The target was a DNA-binding methylated-DNA–cysteine S-methyltransferase from a chytrid fungus (Chytridiomycota incertae sedis), possibly just one domain of it. The site was mostly loops, with short stretches of helix and strand.

Target sequence: MAEYEDFRRKVLAAIRQIPEGKVTTYGHVAKLVGKPKHSRHVGAILRTLTRAEEGDVPWQRVINHRGRVSLRDPRDSVRRQAEILQAEGVEIHQDEWLQWTVSLRRHGWFPEARDIRL

Starting antibody Fv: VH: EVQLQQPGPVLVKPGASVRMSCKASGYNFTNAGYNWVKQSHGKSLEWIGIIAPQNGATKYNQKFKGKATLTVDTSSSTAYMELNSLTSEDSAVYYCTRIDFGTDAGVSLQYWGQGTSVTVSS VL: DVVLTQTPLSLPVNIGDQASISCKSTKSLLDSYGDNLLDWYLQKPGQSPQLLIYLASNRESGVPDRFSGSGSGTDFTLKISRVEAEDLGVYYCFQYIGTATFGSGTKLEIK

Folding the sequences together gives this model.
């Protein structure tokens, strides 16, 4: 319980540091906070953001390891995340299976844990 | 819960066209891709193509280019497939399937309609 | 085009037996992310196909743990540790490294 709240706080702190125009992966966020096997818990945290946190935390900048724009909430829109990223200067493509993708080579942000502040 | 409703059996004449529907219900229609699959009488399955309702983009199996046309109507949450210039070789069961976009499951055919049987008879 | 060859085409079993179904691809199904783009589907008599295994080894939600998928590259196996009556039907492998294709099917039936 206290351990989960500490993990959640660190995850959100890491995500707040993703620069505009960049993206990172759920797995890399988990690695940054010292829990590299907990990428699914990062996704769960993003699905439970409060309205205040949605305005503060750049949740749109977290995508999956295949570079695919990922649903934060199954009732939300993949298009909405893509549009926000495009407004930030992130190039969005549609892959051969018609899913929205971002080039992790061009737009990826993968710092070491020592390079961010939690 | 995602459900895909397809019409019952259809009898058509050679040379005609048929348009079949796939009405989706459940969560967001536009967060998905809709595939069509042909199953010849109790035999092989053949992937026909996929359409994305977001922008109408399509991808076809080369075998079905010119035979099948995929469209969507977002206002009714319905995907359509039209088959033209029908011959007896087009007699089959046609399934619609749905892939949820934005998941880590790849492009697996997660949800299936019950299929529409098309019989082409002179 | 990628051809999927399933063996056997017919697999008679007794309830409680282990069953093993092979799928061989003419092309590697391993993508640049390290995923094998191969699924397994079951079509029970009179029903639509249903997804069992995705990305070679992941069970779809609600699929019993007696089903397991394994393999990589060109050679894949579906195993059922203890066959139940509800497992009877036709099993298909499916690949989507390029244009999607299905295997020829393996009918699991009672001896």

On the target, the site ran across N64 to R79 and Q94 to W100, offering both arginines and hydrophobic side chains. Antibody residues are labelled heavy or light and numbered sequentially along each chain; all others are the target's. Every structure and binding change here was predicted by computation, not observed. Each step modified the best design so far, called the reference.

## Step 1

We began with heavy Y27F + light Y33D + light D35L. Heavy Y27 had no steady contact. In CDR-L1, light Y33 lay against H65 and R66 and hydrogen-bonded to R66's backbone, while light D35 formed a salt bridge with R66.

The calculation disfavored the combination. It found no reliable pose, so disruption around R66 was only a plausible explanation.

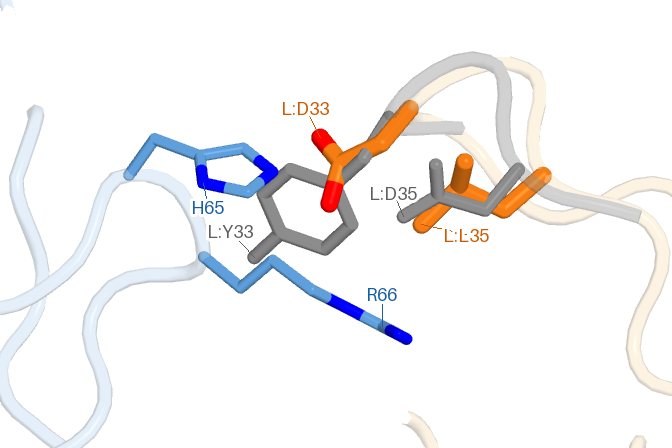
Light Y33D and D35L near H65 and R66, with old side chains gray, new ones orange and target residues blue. Only one of the repeated predictions is pictured each time, with dashes for its possible hydrogen bonds; the description keeps to bonds found in a majority of the models.

## Step 2

Next came heavy F101H + heavy G102I + light D35Y. In CDR-H3, heavy F101 rested on L98 and Q99, and the heavy G102 backbone hydrogen-bonded to L71 and Q99. Light D35 paired with R66.

This variant was expected to be a weaker binder. Its placement was too uncertain to say why.

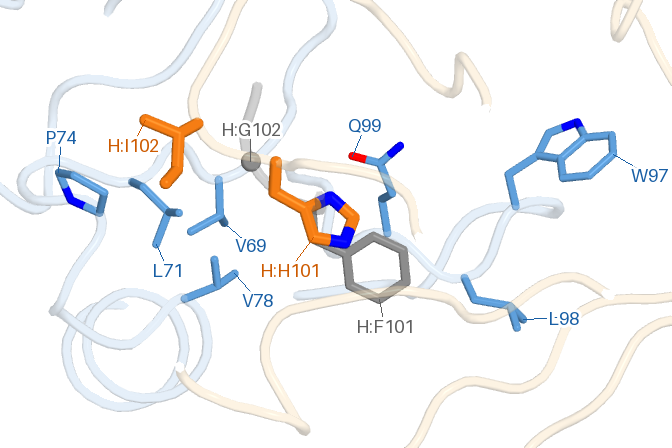
Heavy F101H and G102I, overlaid on the earlier pose, near L71, L98 and Q99.

## Step 3

In heavy T30E + heavy Q54I, the threonine had no lasting contact. The CDR-H2 glutamine touched and hydrogen-bonded to W100, and its backbone bonded to R79.

The pair was predicted to boost binding and became the reference. Heavy E30 formed a salt bridge with R79, while heavy I54 kept the backbone bond and nestled against R79 and W100. Charge pairing, hydrophobic packing or both could have helped.

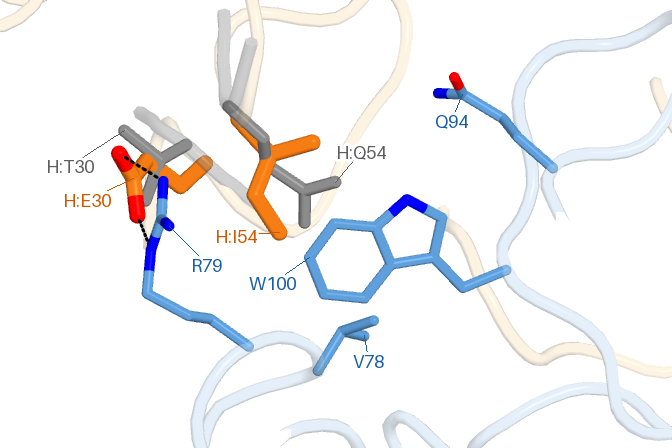
Heavy Q54I and T30E beside R79 and W100.

## Step 4

Heavy I99T changed a CDR-H3 residue that only grazed W97 and Q99.

The substitution was predicted to be beneficial and was carried forward. The threonine made no steady target contact, so the contacts left the gain unexplained.

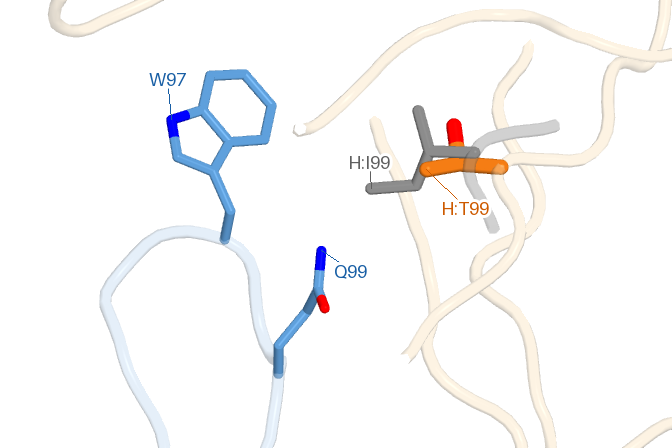
Heavy I99T near W97 and Q99.

## Step 5

We then tried heavy I50W + light Y33Q + light A100F. Heavy I50 contacted W97 and L98, light Y33 covered H65 and R66, and light A100 met W97.

The calculation strongly disfavored this set. Both new aromatics reached W97, but light Q33 scarcely met R66. Despite some new contacts elsewhere, heavy E30 and I54 lost their polar links to R79. Extra bulk around W97 may have shifted the antibody.

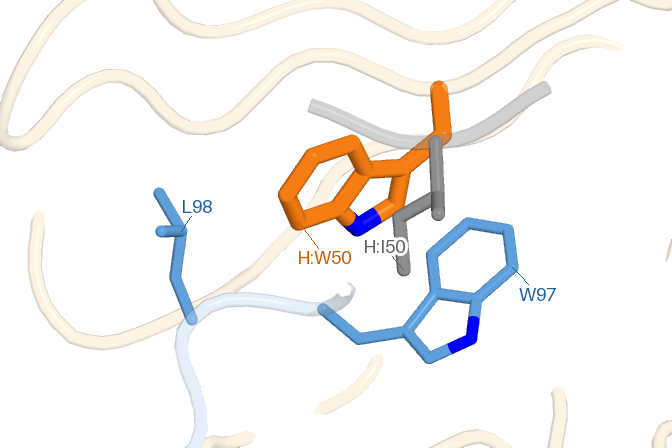
Heavy I50W beside W97 and L98.

## Step 6

Of the positions in heavy A32G + heavy N55D + heavy S108A, only heavy N55 engaged the target steadily, through a hydrogen bond to Q94.

The variant was expected to be a stronger binder and became the reference. Heavy D55 bonded to both Q94 and W100, and heavy I54 now also reached V78. Aspartate is a good acceptor for amide and indole NH groups, although the other substitutions, still without contacts, could have contributed indirectly.

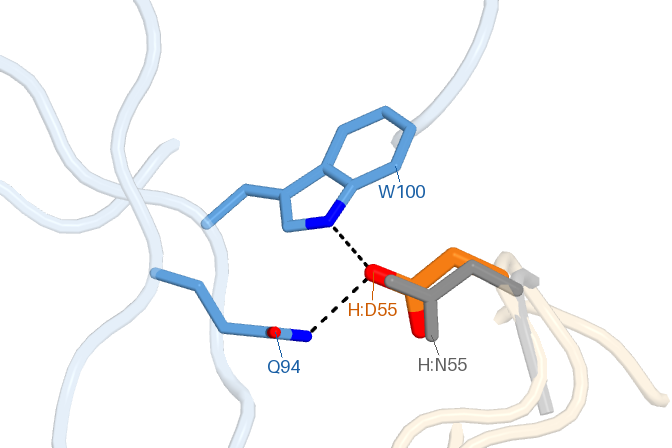
Heavy N55D with Q94 and W100.

## Step 7

Light Y33D, now alone, replaced the ring lying against H65 and R66.

It was predicted to diminish binding. The aspartate hardly reached R66, suggesting that a short acid could not substitute for the ring's broad surface, even beside an arginine.

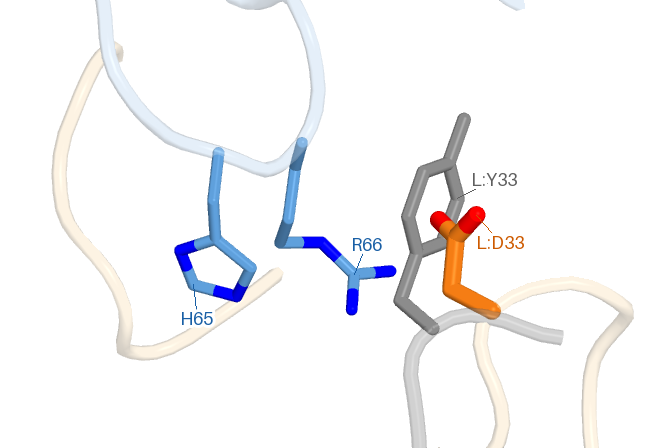
Light Y33D with H65 and R66.

## Step 8

Heavy G102M + heavy V107I enlarged the glycine whose backbone bonded to L71 and Q99, and a valine touching W97.

The pair was predicted to be deleterious. Heavy I107 stayed on W97, and heavy M102 contacted L71 and V78, but the backbone bonds disappeared. New polar contacts from CDR-H3 to N64 and R68 suggested that the loop had rearranged to accommodate the bulk.

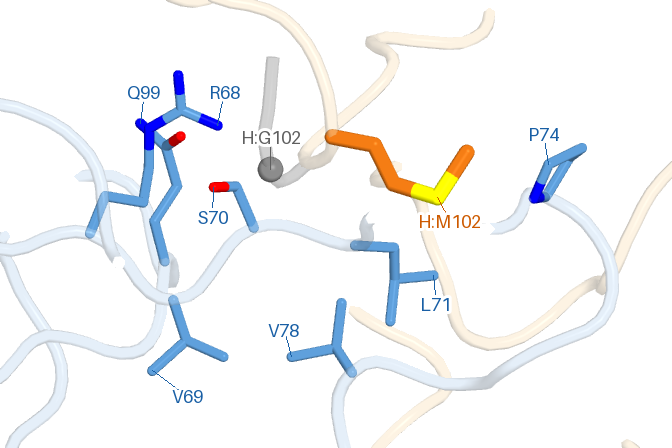
Heavy G102M near L71, V78 and Q99.

## Step 9

In light Y33L + light Y96D + light A100I, the first position covered H65 and R66. The other two, in CDR-L3, flanked W97, with light Y96 also making a backbone hydrogen bond to it.

A weaker binder was expected. Light L33 retained only R66, and although light I100 met W97, light D96 barely did and heavy I50 lost it. Reduced aromatic packing was a likely cause.

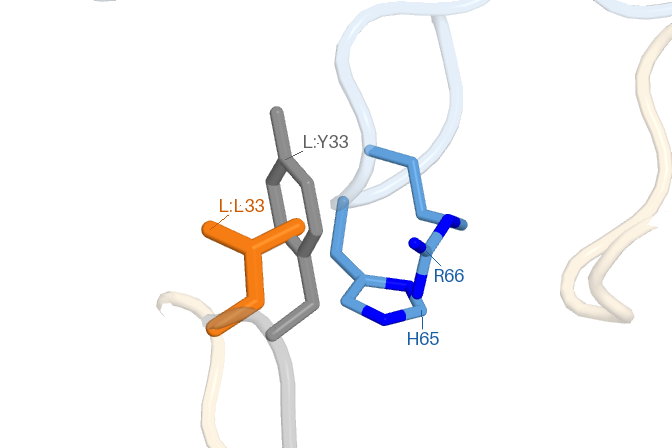
Light Y33L beside H65 and R66.

## Step 10

Heavy F101L + light I97L altered the ring on L98 and Q99, and an isoleucine that brushed E96.

The calculation disfavored the pair. Heavy L101 exchanged L98 for V78, heavy G102 lost its bond to Q99, and light L97 had no stable contact. The ring may have helped position CDR-H3.

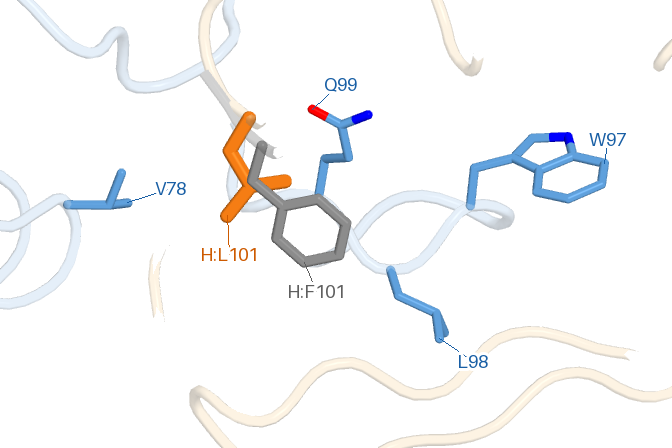
Heavy F101L among V78, L98 and Q99.

## Step 11

Heavy D55F + heavy V107A + light Y96L changed the hydrogen-bond partner of Q94 and W100, plus two neighbors of W97.

Binding was predicted to diminish. The W97 contacts survived, but heavy F55 merely leaned on W100, and heavy I54 lost its V78 contact and its bond to R79. Packing apparently could not replace the polar bonds, though the smaller residues at W97 might also have mattered.

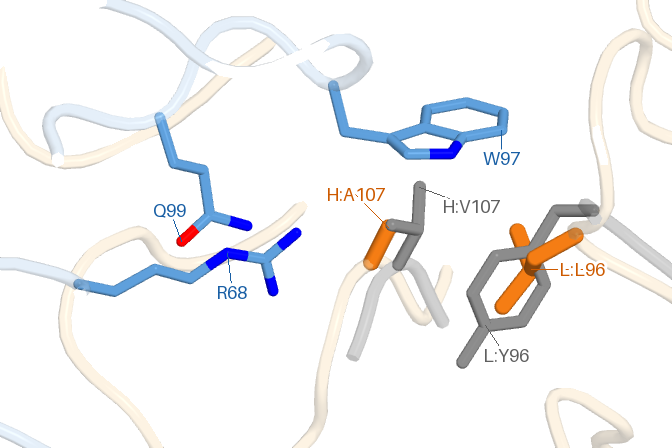
Heavy V107A and light Y96L near W97.

## Step 12

With heavy I54L + light Y33E, we changed the isoleucine against V78, R79 and W100, and the tyrosine against H65 and R66.

This was expected to be a much weaker binder. Heavy L54 lost V78, while light E33 lost H65 but formed salt bridges with R66 and R68. Shape seemed to matter more than added charge pairing, though the contacts did not fully explain so large a drop.

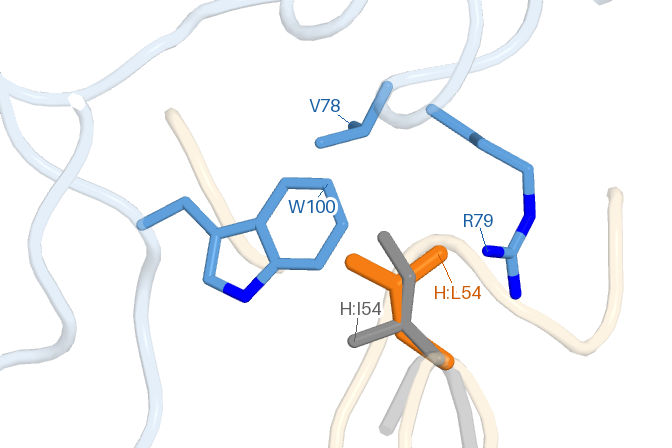
Heavy I54L with V78, R79 and W100.

## Step 13

Heavy E30T + heavy D55N restored two starting residues, replacing the glutamate paired with R79 and the aspartate bonded to Q94 and W100.

The reversal was predicted to be deleterious. The salt bridge and the bond to W100 vanished, as did heavy I54's contact with V78. This supported the acids as a pair, without separating their contributions.

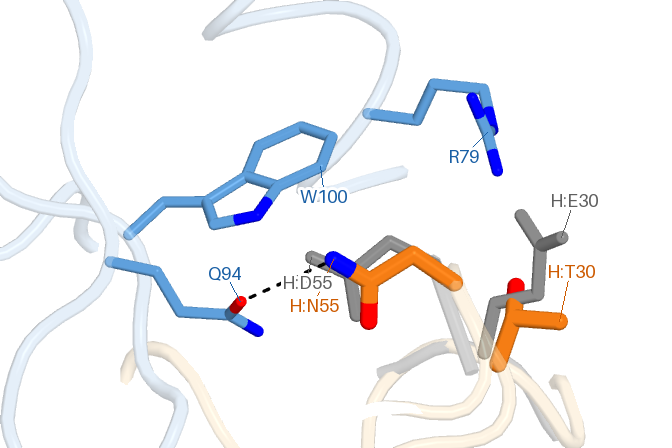
Heavy D55N and E30T near R79, Q94 and W100.

## Step 14

Light Y33P + light D35L + light G98R followed. The tyrosine covered H65 and R66, the aspartate made polar contacts with both, and the glycine skimmed W97.

A large loss of binding was predicted. Light P33 had no steady contact, light L35 only rested against R66, and light R98 remained marginal. Losing both ring and charge probably loosened the hold of CDR-L1.

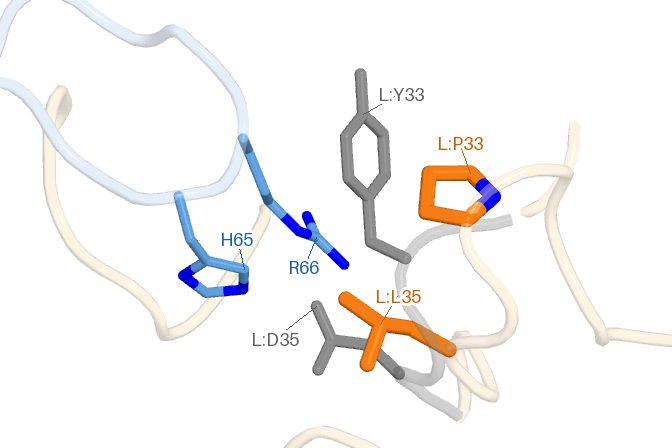
Light D35L and Y33P with H65 and R66.

## Step 15

In heavy I51W + heavy V107T + light A100S, the isoleucine had only glancing contact with L98, while the valine and alanine bordered W97.

The set was disfavored by the calculation. Of the new residues, only heavy T107 kept a steady contact, with W97, and heavy I50 came away from W97 and L98. Added polarity, or the tryptophan displacing its neighbor, may have disturbed this hydrophobic cluster.

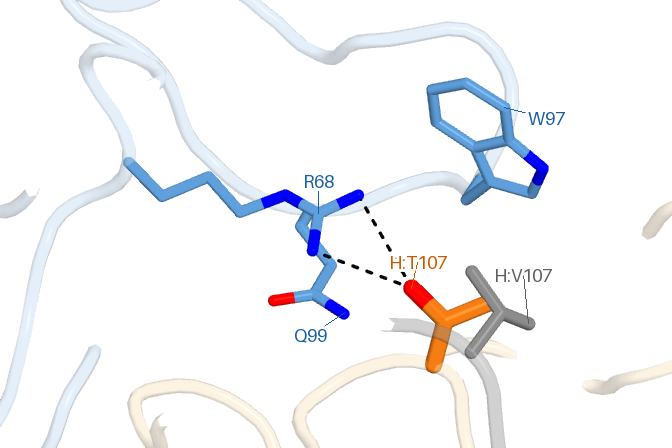
Heavy V107T near W97 and Q99.

## Step 16

Heavy N31T + heavy G102M changed an asparagine that touched L71 and V78 and bonded to the backbone of D76 and V78, along with the glycine bonded to L71 and Q99.

The pair was predicted to diminish binding sharply. Heavy T31 lost steady contact, heavy M102 lay on S70 and L71 without the backbone bonds, and heavy E30 parted from R79. Both positions probably depended on close hydrogen-bond geometry.

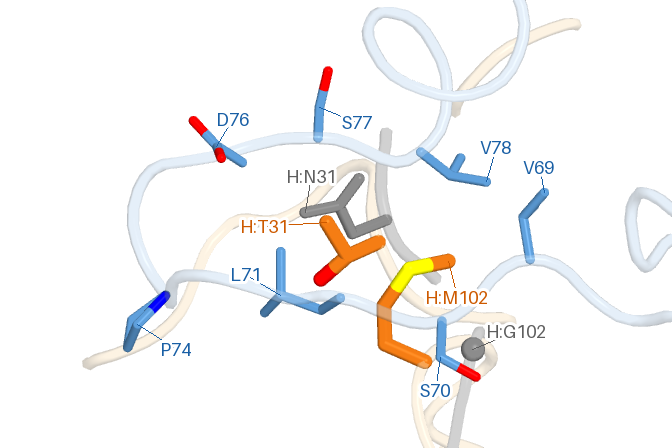
Heavy G102M and N31T near S70, L71, D76 and V78.

## The resulting design

The best design was the reference from step 6, carrying heavy T30E + A32G + Q54I + N55D + I99T + S108A and an unchanged light chain. It had a confidently modelled interface and was expected to be a much stronger binder than the start.

Its sequence: VH: EVQLQQPGPVLVKPGASVRMSCKASGYNFENGGYNWVKQSHGKSLEWIGIIAPIDGATKYNQKFKGKATLTVDTSSSTAYMELNSLTSEDSAVYYCTRTDFGTDAGVALQYWGQGTSVTVSS VL: DVVLTQTPLSLPVNIGDQASISCKSTKSLLDSYGDNLLDWYLQKPGQSPQLLIYLASNRESGVPDRFSGSGSGTDFTLKISRVEAEDLGVYYCFQYIGTATFGSGTKLEIK

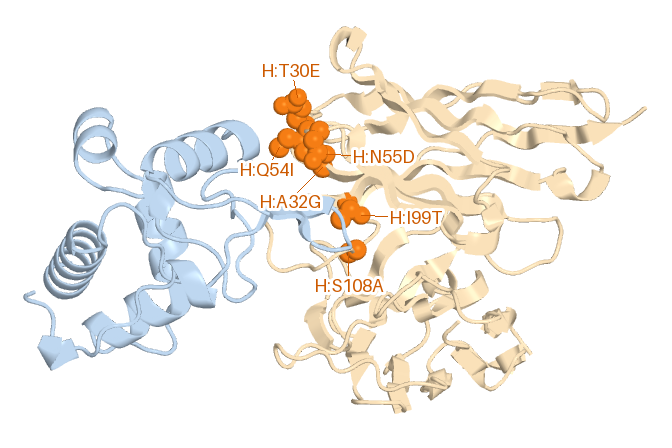
The final complex, with the target pale blue, the binder pale orange and side chains differing from the start as orange spheres.

The predictions favored acids at heavy 30 for R79 and at heavy 55 for Q94 and W100, with isoleucine at heavy 54 against V78, R79 and W100. They favored keeping heavy N31 and G102 for hydrogen bonds involving the backbone, and heavy F101 on L98 and Q99. For W97, they favored the existing cluster of heavy I50 and V107 with light Y96 and A100. For H65 and R66, they favored tyrosine at light 33 backed by aspartate at light 35.

Disfavored variants added bulk at heavy 102, resized or added polarity to the W97 cluster, stripped out those acids, or traded the light 33 ring for something else, even a complementary charge. Most of these preferences came from combined substitutions, and only heavy I99T and light Y33D were tested alone.